The starting design is an antibody Fv against a carrier domain-containing protein from Streptomyces.

Target: MNIREEVVTVLRGIGFRDDELTDGTVLAADLGIDSTELVEIVVALEQHFGIRVDMDEEGAFRTFGDLVACADRLMSVREG

Starting design: VH: QVQLQQSGPELEKPGASVKISCKASGYTYTFYRVNWVKQSHGKSLEWIGLISTLFDVTSYNQKFRGKATLTVDKSSSTAYMDLLSLTSEDSAVYFCARFGFGRKARIYWGSGTPVTVSS VL: DIELTQSPAIMSASPGEKVTMTCSASSSDIYIHWYQQKSGTSPKRWIYDTSNLASGVPGRFSGSGSGNSYSLTISSVEAEDDATYYCQQHVDYTWTFGSGTKVEIK

Here is the predicted structure of the unmutated complex.
Amino acid sequence: MNIREEVVTVLRGIGFRDDELTDGTVLAADLGIDSTELVEIVVALEQHFGIRVDMDEEGAFRTFGDLVACADRLMSVREG
Amino acid sequence: QVQLQQSGPELEKPGASVKISCKASGYTYTFYRVNWVKQSHGKSLEWIGLISTLFDVTSYNQKFRGKATLTVDKSSSTAYMDLLSLTSEDSAVYFCARFGFGRKARIYWGSGTPVTVSS
Amino acid sequence: DIELTQSPAIMSASPGEKVTMTCSASSSDIYIHWYQQKSGTSPKRWIYDTSNLASGVPGRFSGSGSGNSYSLTISSVEAEDDATYYCQQHVDYTWTFGSGTKVEIK
């Protein structure tokens, strides 16, 4: 499983283009994602991967790379 | 091409209810929010509320709580607004707008549904 | 709730004039969008995220501002700019529109 490609797949389904999704892409400043949209994106990732994200424990998701890193970590724990 | 088809004009009596529909065709994303906007003749735009298709979460302008009820049928890509207990003050054009996420998302407006409440 | 106050409510301009309209927000640190609406039509997104022109918007339009104060400027108005302009913002499931500035081109 390529975690990054699966996260891109989820975000593509929400309407983002692949070329605007890099590890340094700032979710709020670059994509204009607000806090309620971020919560909904996180829920979409939970459903896609079959994981549970505790947003209080994970801290702030500032970049696209943060979303990928979170999914990668939680999938390793879940499967490992 | 994405099209938002709103239901046709409504002529109603005071005290009646009306259900306005907003159907998307050619829609390309799996998640979206639908907003509803009122514009009385010659007046400014007034936000009524939104519904999020992921959670079926609704958020209303307090002015419209008890007046408007928002629902969505995801399988038909159709959003609905019920207006209850109509008065002449409800006479307006009602727009739906469907948005993707973020500031680069495409924004699609319906053509508007006129509602006239006889006095 | 956030309030958006637009000024002026109505303005007239001759072709070639520079016009500026303002949108004051009751809260800071928000994104302001601007919509153009011509009579009998749906609103169109004109400027998004304070200063970015929507696709197809002429370069004579610009947006600026921060905190509680935002503006839309037309550097040299043309007849086609005759419309009402609304500022709008959304935060956490809430949308707010300003009352609009009607621009009449003589």
């Amino acid at each position: 499983m390529n975690i990054r490609e699966e996260v891109v797949t989820v975000l593509r389904g929400i309407g983002f283009r692949d070329d605007e999704l890099t590890d340094g892409t700032v979710l709020a400043a670059d994509l204009g994602i607000d806090s309620t949209e971020l919560v909904e994106i996180v829920v979409a990732l939970e459903q896609h991967f079959g994981i549970r994200v505790d947003m209080d424990e994970e801290g702030a998701f500032r970049t696209f790379g943060d979303l990928v890193a979170c999914a990668d970590r939680l999938m390793s724990v879940r499967e490992g | 091409q994405v099209q938002l088809q709103q239901s046709g004009p409504e002529l109603e009596k005071p005290g009646a209810s009306v259900k306005i529909s907003c159907k998307a065709s050619g829609y390309t994303y799996t998640f979206y929010r639908v907003n509803w906007v009122k514009q009385s003749h010659g007046k400014s735009l007034e936000w009524i509320g939104l519904i999020s298709t992921l959670f079926d979460v609704t958020s209303y302008n307090q002015k419209f709580r008890g007046k408007a009820t928002l629902t969505v049928d995801k399988s038909s890509s159709t959003a609905y607004m019920d207006l209850l207990s109509l008065t002449s003050e409800d006479s307006a054009v009602y727009f739906c707008a469907r948005f993707g996420f973020g500031r680069k998302a495409r924004i699609y407006w319906g053509s508007g549904t006129p509602v006239t409440v006889s006095s | 709730d956030i309030e958006l106050t637009q000024s002026p409510a109505i303005m007239s301009a001759s072709p070639g004039e520079k016009v500026t309209m303002t949108c004051s927000a009751s809260s800071s640190d928000i994104y302001i969008h601007w919509y153009q609406q011509k009579s009998g039509t749906s609103p169109k997104r004109w400027i998004y995220d304070t200063s970015n022109l929507a696709s197809g918007v002429p370069g004579r339009f610009s947006g600026s501002g921060s905190g509680n104060s935002y503006s839309l400027t037309i550097s040299s108005v043309e007849a086609e700019d005759d419309a009402t302009y609304y500022c709008q913002q959304h935060v956490d499931y809430t949308w707010t529109f300003g009352s609009g500035t009607k621009v009449e081109i003589k």

Every structure and binding outcome here comes from computation, not experiment. Numbering runs sequentially along each chain, and antibody residues are marked heavy or light.

The Fv sits on a largely helical surface that is part acidic, part hydrophobic. Heavy Arg33, heavy Ser52 and light Tyr93 converge on the target's Glu40, while heavy Phe101 covers target Ile14, Phe16 and Ile41. Heavy Leu54 and Phe55 rest against target Glu40 and Val43.

## Mutant 1

Serine in place of heavy Phe31, tyrosine in place of heavy Arg33, phenylalanine in place of heavy Leu54 and alanine in place of heavy Gly102 are predicted to impair binding severely. No reliable pose emerges. Losing the arginine's salt bridge to target Glu40 is a plausible cause, though any of the four substitutions could contribute.

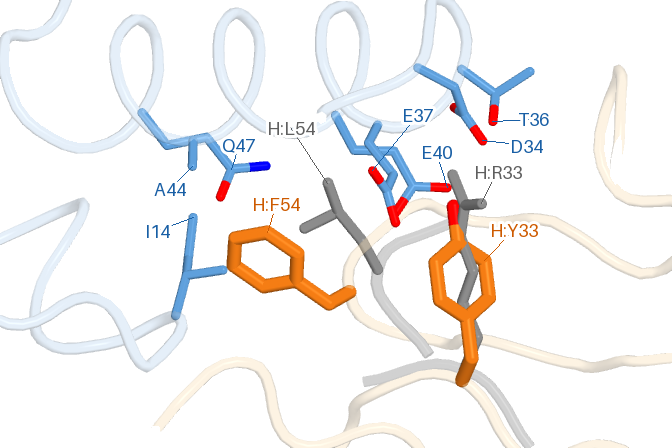
Heavy Phe54 and Tyr33 overlaid on the baseline pose near target Glu40, with old side chains gray, new ones orange and target residues blue. Dashes in these pictures mark polar contacts in a single prediction; the discussion ignores those that don't recur across predictions.

## Mutant 2

With histidine in place of heavy Phe101 and serine in place of light Asp92, computed binding goes down. The new contacts are uncertain. Histidine, being more polar, may cover the hydrophobic patch less well, and the aspartate's hydrogen bond to target Ser35 is also at risk.

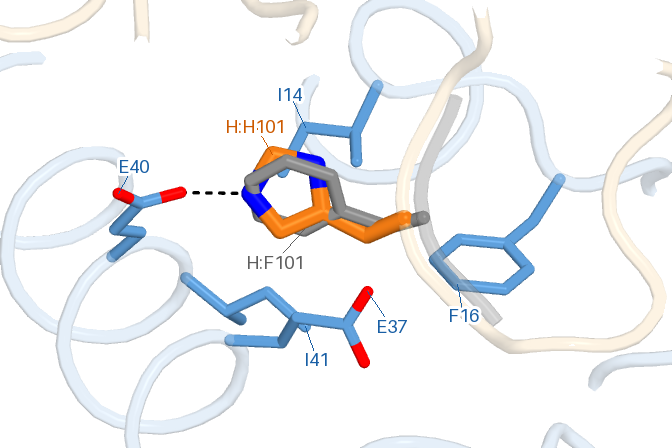
Histidine replacing heavy Phe101, beside target Ile14, Phe16 and Ile41.

## Mutant 3

Phenylalanine in place of heavy Tyr29 and lysine in place of heavy Ser52 give a mutant predicted to bind far more weakly. It cannot be placed confidently. The short serine hydrogen-bonds to target Glu40, and lysine may be too long for that spot despite its complementary charge.

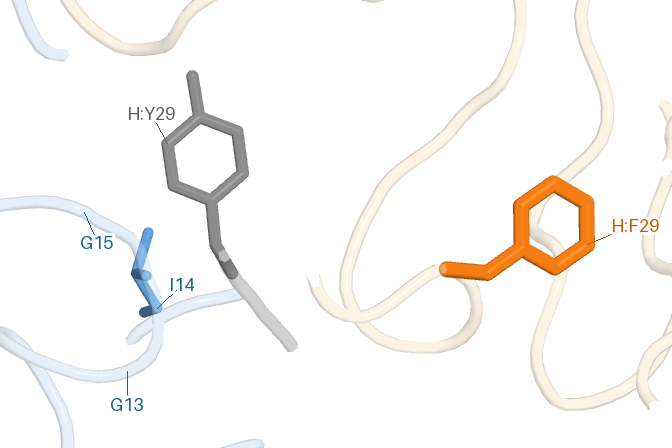
Phenylalanine replacing heavy Tyr29, overlaid near target Ile14 and Gly15.

## Mutant 4

Tyrosine in place of heavy Phe101 and arginine in place of light Tyr31 leave computed binding essentially unchanged. The new ring keeps most of the packing, trading contact with target Ile41 for a hydrogen bond to Glu40. The arginine only grazes target Asp34. The starting design remains the baseline.

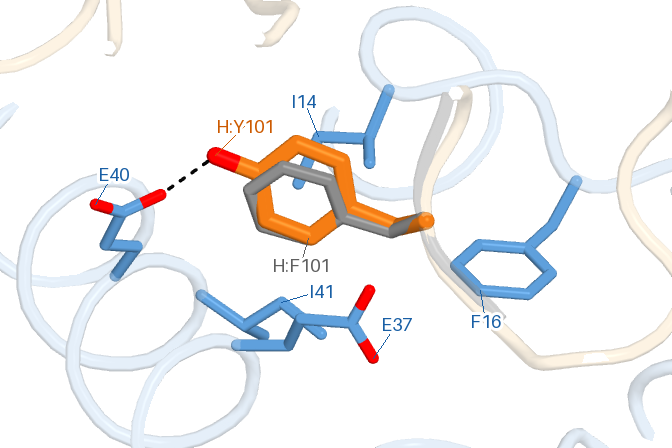
Tyrosine replacing heavy Phe101, among target Ile14, Glu40 and Ile41.

## Mutant 5

Glutamate in place of heavy Leu54 and phenylalanine in place of light Tyr93 are predicted to impair binding. The pose is unresolved, but both could hurt at target Glu40: one brings a like charge alongside it, and the other deletes a hydroxyl that bonds to it.

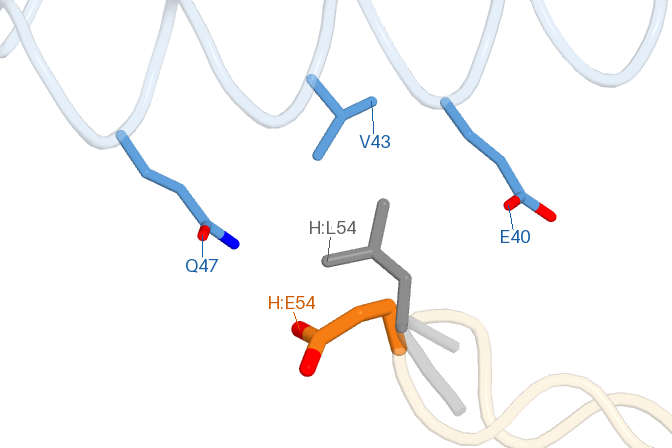
Glutamate replacing heavy Leu54, overlaid near target Glu40 and Val43.

## Mutant 6

Here leucine, proline and glutamate stand in place of heavy Phe55, Phe101 and Gly102 respectively, with aspartate in place of light Tyr93. Computed binding goes down sharply, leaving no dependable pose. Three interface rings disappear, and the new carboxylates probably repel target Glu37 and Glu40.

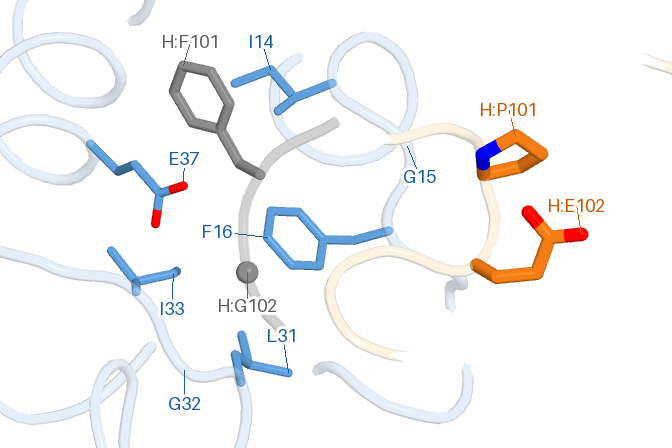
The new heavy Pro101 and Glu102, overlaid near target Phe16 and Glu37.

## Mutant 7

Leucine in place of heavy Phe101 and glutamine in place of heavy Ala105 are predicted to improve binding, and both enter the baseline. Leucine packs less widely than the ring, but its backbone now hydrogen-bonds to that of target Ile14. Where alanine had no steady contact, glutamine bonds to the backbone of target Gly15 and lies against Phe16. Heavy Lys104 also reaches target Asp30 and Leu31. The gain may come from engaging more of this loop.

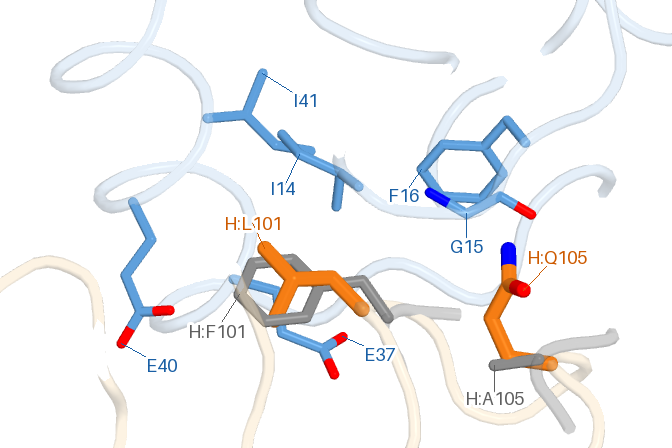
The new heavy Leu101 and Gln105, with target Ile14, Gly15 and Phe16.

## Mutant 8

With tyrosine in place of heavy Arg33 and histidine in place of light Val91, the Fv is predicted to bind much more weakly. Its placement is uncertain. In the baseline, the arginine pairs with target Glu37 and Glu40 while the valine has no stable partner, making the lost charge the likelier cause.

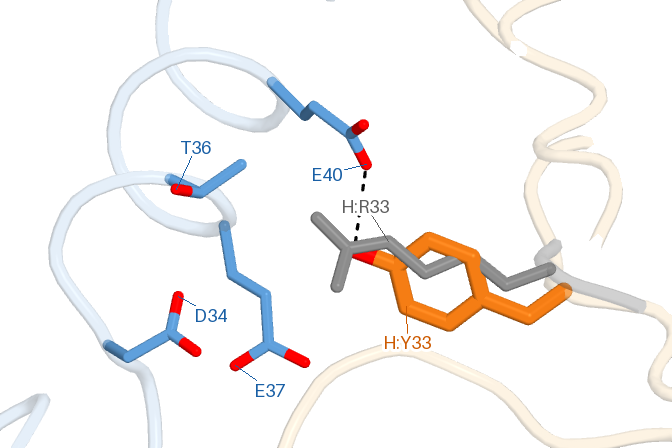
Tyrosine replacing heavy Arg33, near target Thr36, Glu37 and Glu40.

## Mutant 9

Asparagine in place of heavy Tyr29 and proline in place of heavy Gly100 send computed binding steeply down. No trustworthy pose results. A ring that lay on target Ile14 and Gly15 is gone, and proline may distort the loop carrying heavy Leu101.

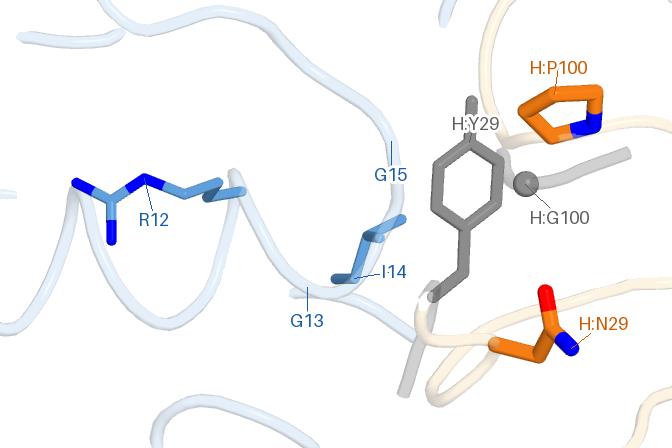
The new heavy Asn29 and Pro100, overlaid near target Ile14 and Gly15.

## Mutant 10

Glutamine, asparagine, valine and methionine in place of heavy Tyr29, Thr30, Arg103 and Gln105 respectively are predicted to impair binding greatly. The originals touch target Gly13 through Phe16, plus Gly32. Methionine cannot reproduce glutamine's side-chain hydrogen bond, but without a reliable model the cause stays open.

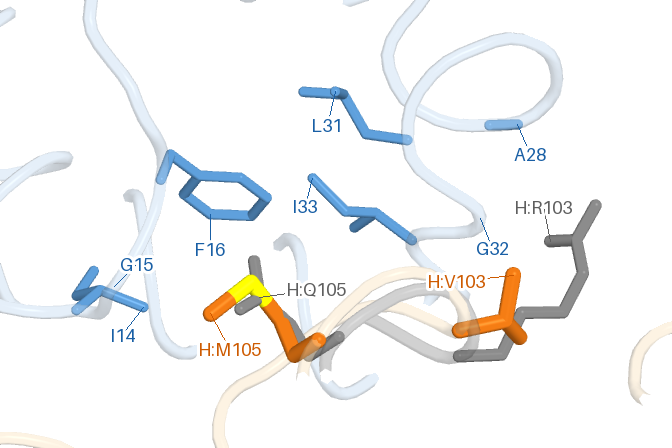
The new heavy Val103 and Met105, near target Gly15, Phe16 and Gly32.

## Mutant 11

With valine, isoleucine, phenylalanine and tyrosine in place of heavy Tyr29, Leu54, Leu101 and Gly102 respectively, computed binding falls a long way. The complex is poorly defined. The glycine's backbone bonds to target Glu37, and a bulky ring could obstruct that close approach.

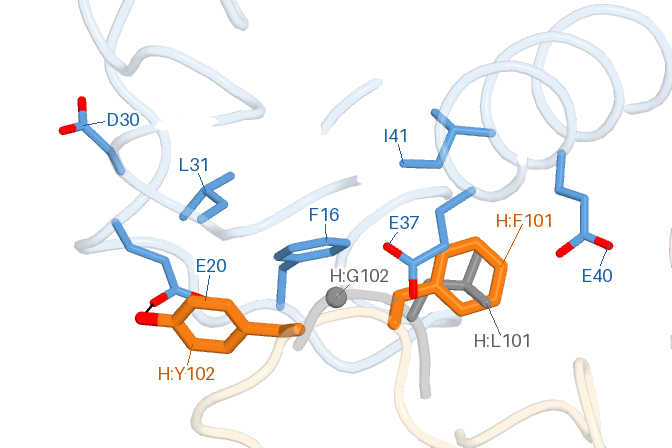
The new heavy Phe101 and Tyr102, near target Phe16, Leu31 and Glu37.

## Mutant 12

Phenylalanine in place of heavy Ser52 and serine in place of heavy Gly102 are predicted to impair binding badly. No convincing pose is found. The small originals hydrogen-bond to target Glu40 and Glu37 respectively, so at least one site may lack room for anything larger.

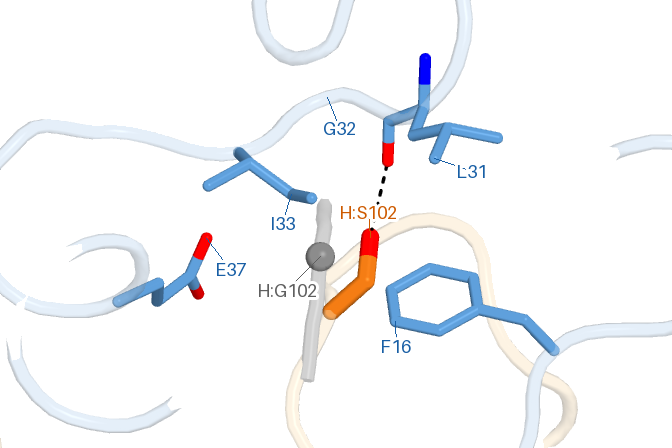
Serine replacing heavy Gly102, near target Leu31, Ile33 and Glu37.

## Mutant 13

With tyrosine in place of heavy Phe31 and isoleucine in place of heavy Leu54, the Fv is predicted to bind more tightly and becomes the baseline. Tyrosine retains contact with target Ala44 and adds packing against Gly13 and Ile14. Isoleucine still meets target Glu40 and Val43, adding Ala44 and a backbone hydrogen bond to Gln47. This broader coverage apparently outweighs the loss of heavy Lys104's packing.

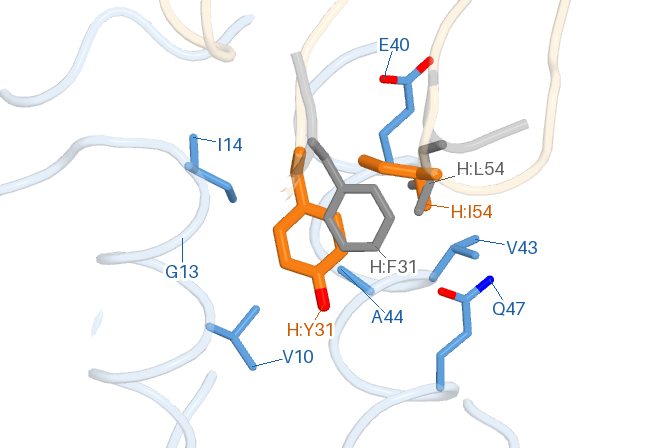
The new heavy Ile54 and Tyr31, with target Ile14, Val43, Ala44 and Gln47.

## Mutant 14

Phenylalanine and isoleucine go in place of heavy Tyr29 and Phe55, and glutamine and asparagine in place of light His90 and Val91. Computed binding goes up, and all four are kept. Heavy Ile55 preserves the ring's contacts, heavy Phe29 loses steady contact, and the light pair hardly engages. Hydrogen bonding to target Gly13 shifts from heavy Thr30 and Tyr31 to heavy Tyr32, which also bonds to the backbone of target Ile14, while heavy Tyr31 reaches target Val10. That rearrangement may explain what the substituted residues' own contacts do not.

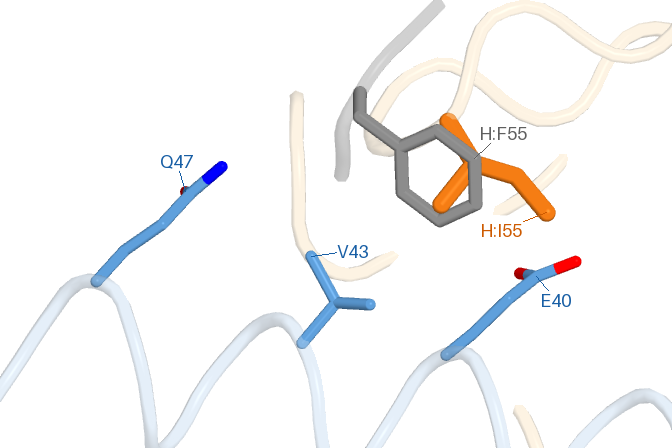
Isoleucine replacing heavy Phe55, beside target Glu40 and Val43.

## Mutant 15

Glutamine, histidine, lysine and threonine in place of heavy Arg33, Ile54, Leu101 and Gln105 respectively yield a mutant predicted to bind far more weakly. Its pose is unreliable. The damage probably accumulates, since the salt bridges go and a charge replaces the leucine lying against target Ile14 and Ile41.

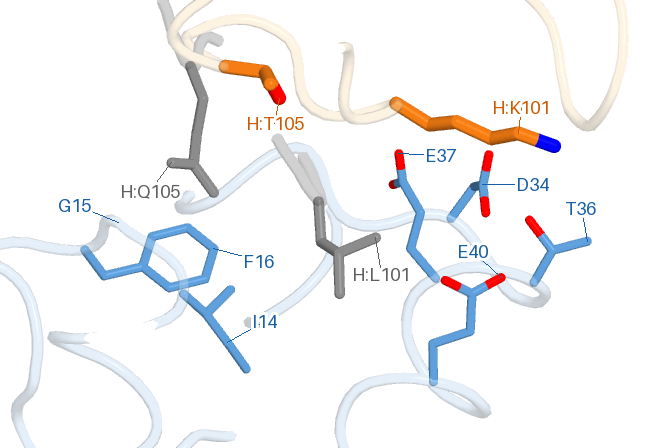
The new heavy Lys101 and Thr105, overlaid near target Ile14, Phe16 and Glu37.

## Mutant 16

Glutamine in place of heavy Phe99 and glycine in place of light Asp92 are predicted to improve binding, and both are retained. The aspartate sat close to the like charge of target Asp34, whereas glycine offers it a backbone hydrogen bond. Glutamine merely brushes target Glu37, so relieved repulsion seems the likelier explanation. The gain comes despite losing heavy Arg33's salt bridge to target Glu37 and light Tyr93's hydrogen bond to target Glu40.

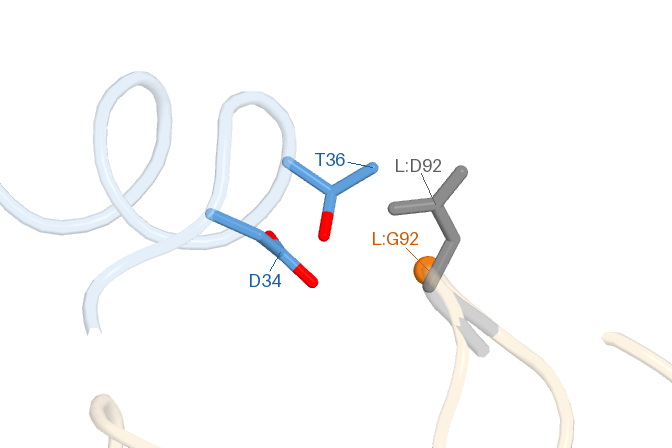
Glycine replacing light Asp92, beside target Asp34 and Thr36.

## What the predictions favor

Mutant 16 is the best design overall, predicted to bind far more tightly than the start: VH: QVQLQQSGPELEKPGASVKISCKASGYTFTYYRVNWVKQSHGKSLEWIGLISTIIDVTSYNQKFRGKATLTVDKSSSTAYMDLLSLTSEDSAVYFCARQGLGRKQRIYWGSGTPVTVSS VL: DIELTQSPAIMSASPGEKVTMTCSASSSDIYIHWYQQKSGTSPKRWIYDTSNLASGVPGRFSGSGSGNSYSLTISSVEAEDDATYYCQQQNGYTWTFGSGTKVEIK

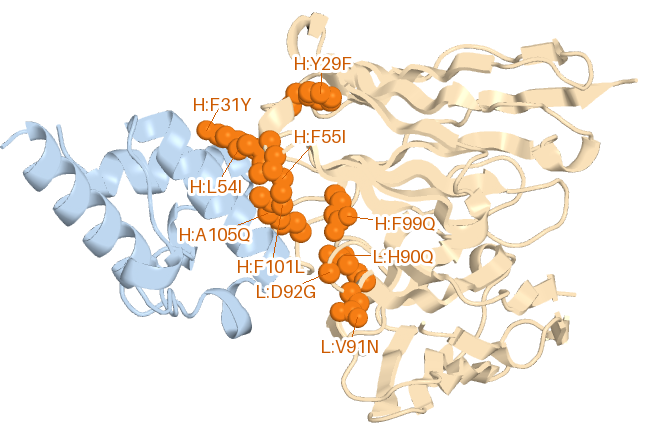
The whole final complex, with the target pale blue, the binder pale orange and side chains that differ from the start as orange spheres.

On the target's acidic stretch, the predictions favor arginine at heavy 33 and a small hydrogen-bonding serine at heavy 52, both directed at Glu40. Glycines at heavy 102 and light 92 present backbone to target Glu37 and Asp34.

The hydrophobic surface suits tyrosine at heavy 31, isoleucines at heavy 54 and 55, and leucine at heavy 101, where phenylalanine or tyrosine also fits in the starting context. Heavy Tyr32 and Gln105 supply polar groups for the target backbone around Ile14.

The predictions argue against acidic residues facing the target's carboxylates, losing the charge of heavy Arg33, enlarging heavy Ser52 or Gly102, and putting histidine, lysine or proline at heavy 101. Because every mutant combines substitutions, each of these preferences remains an inference.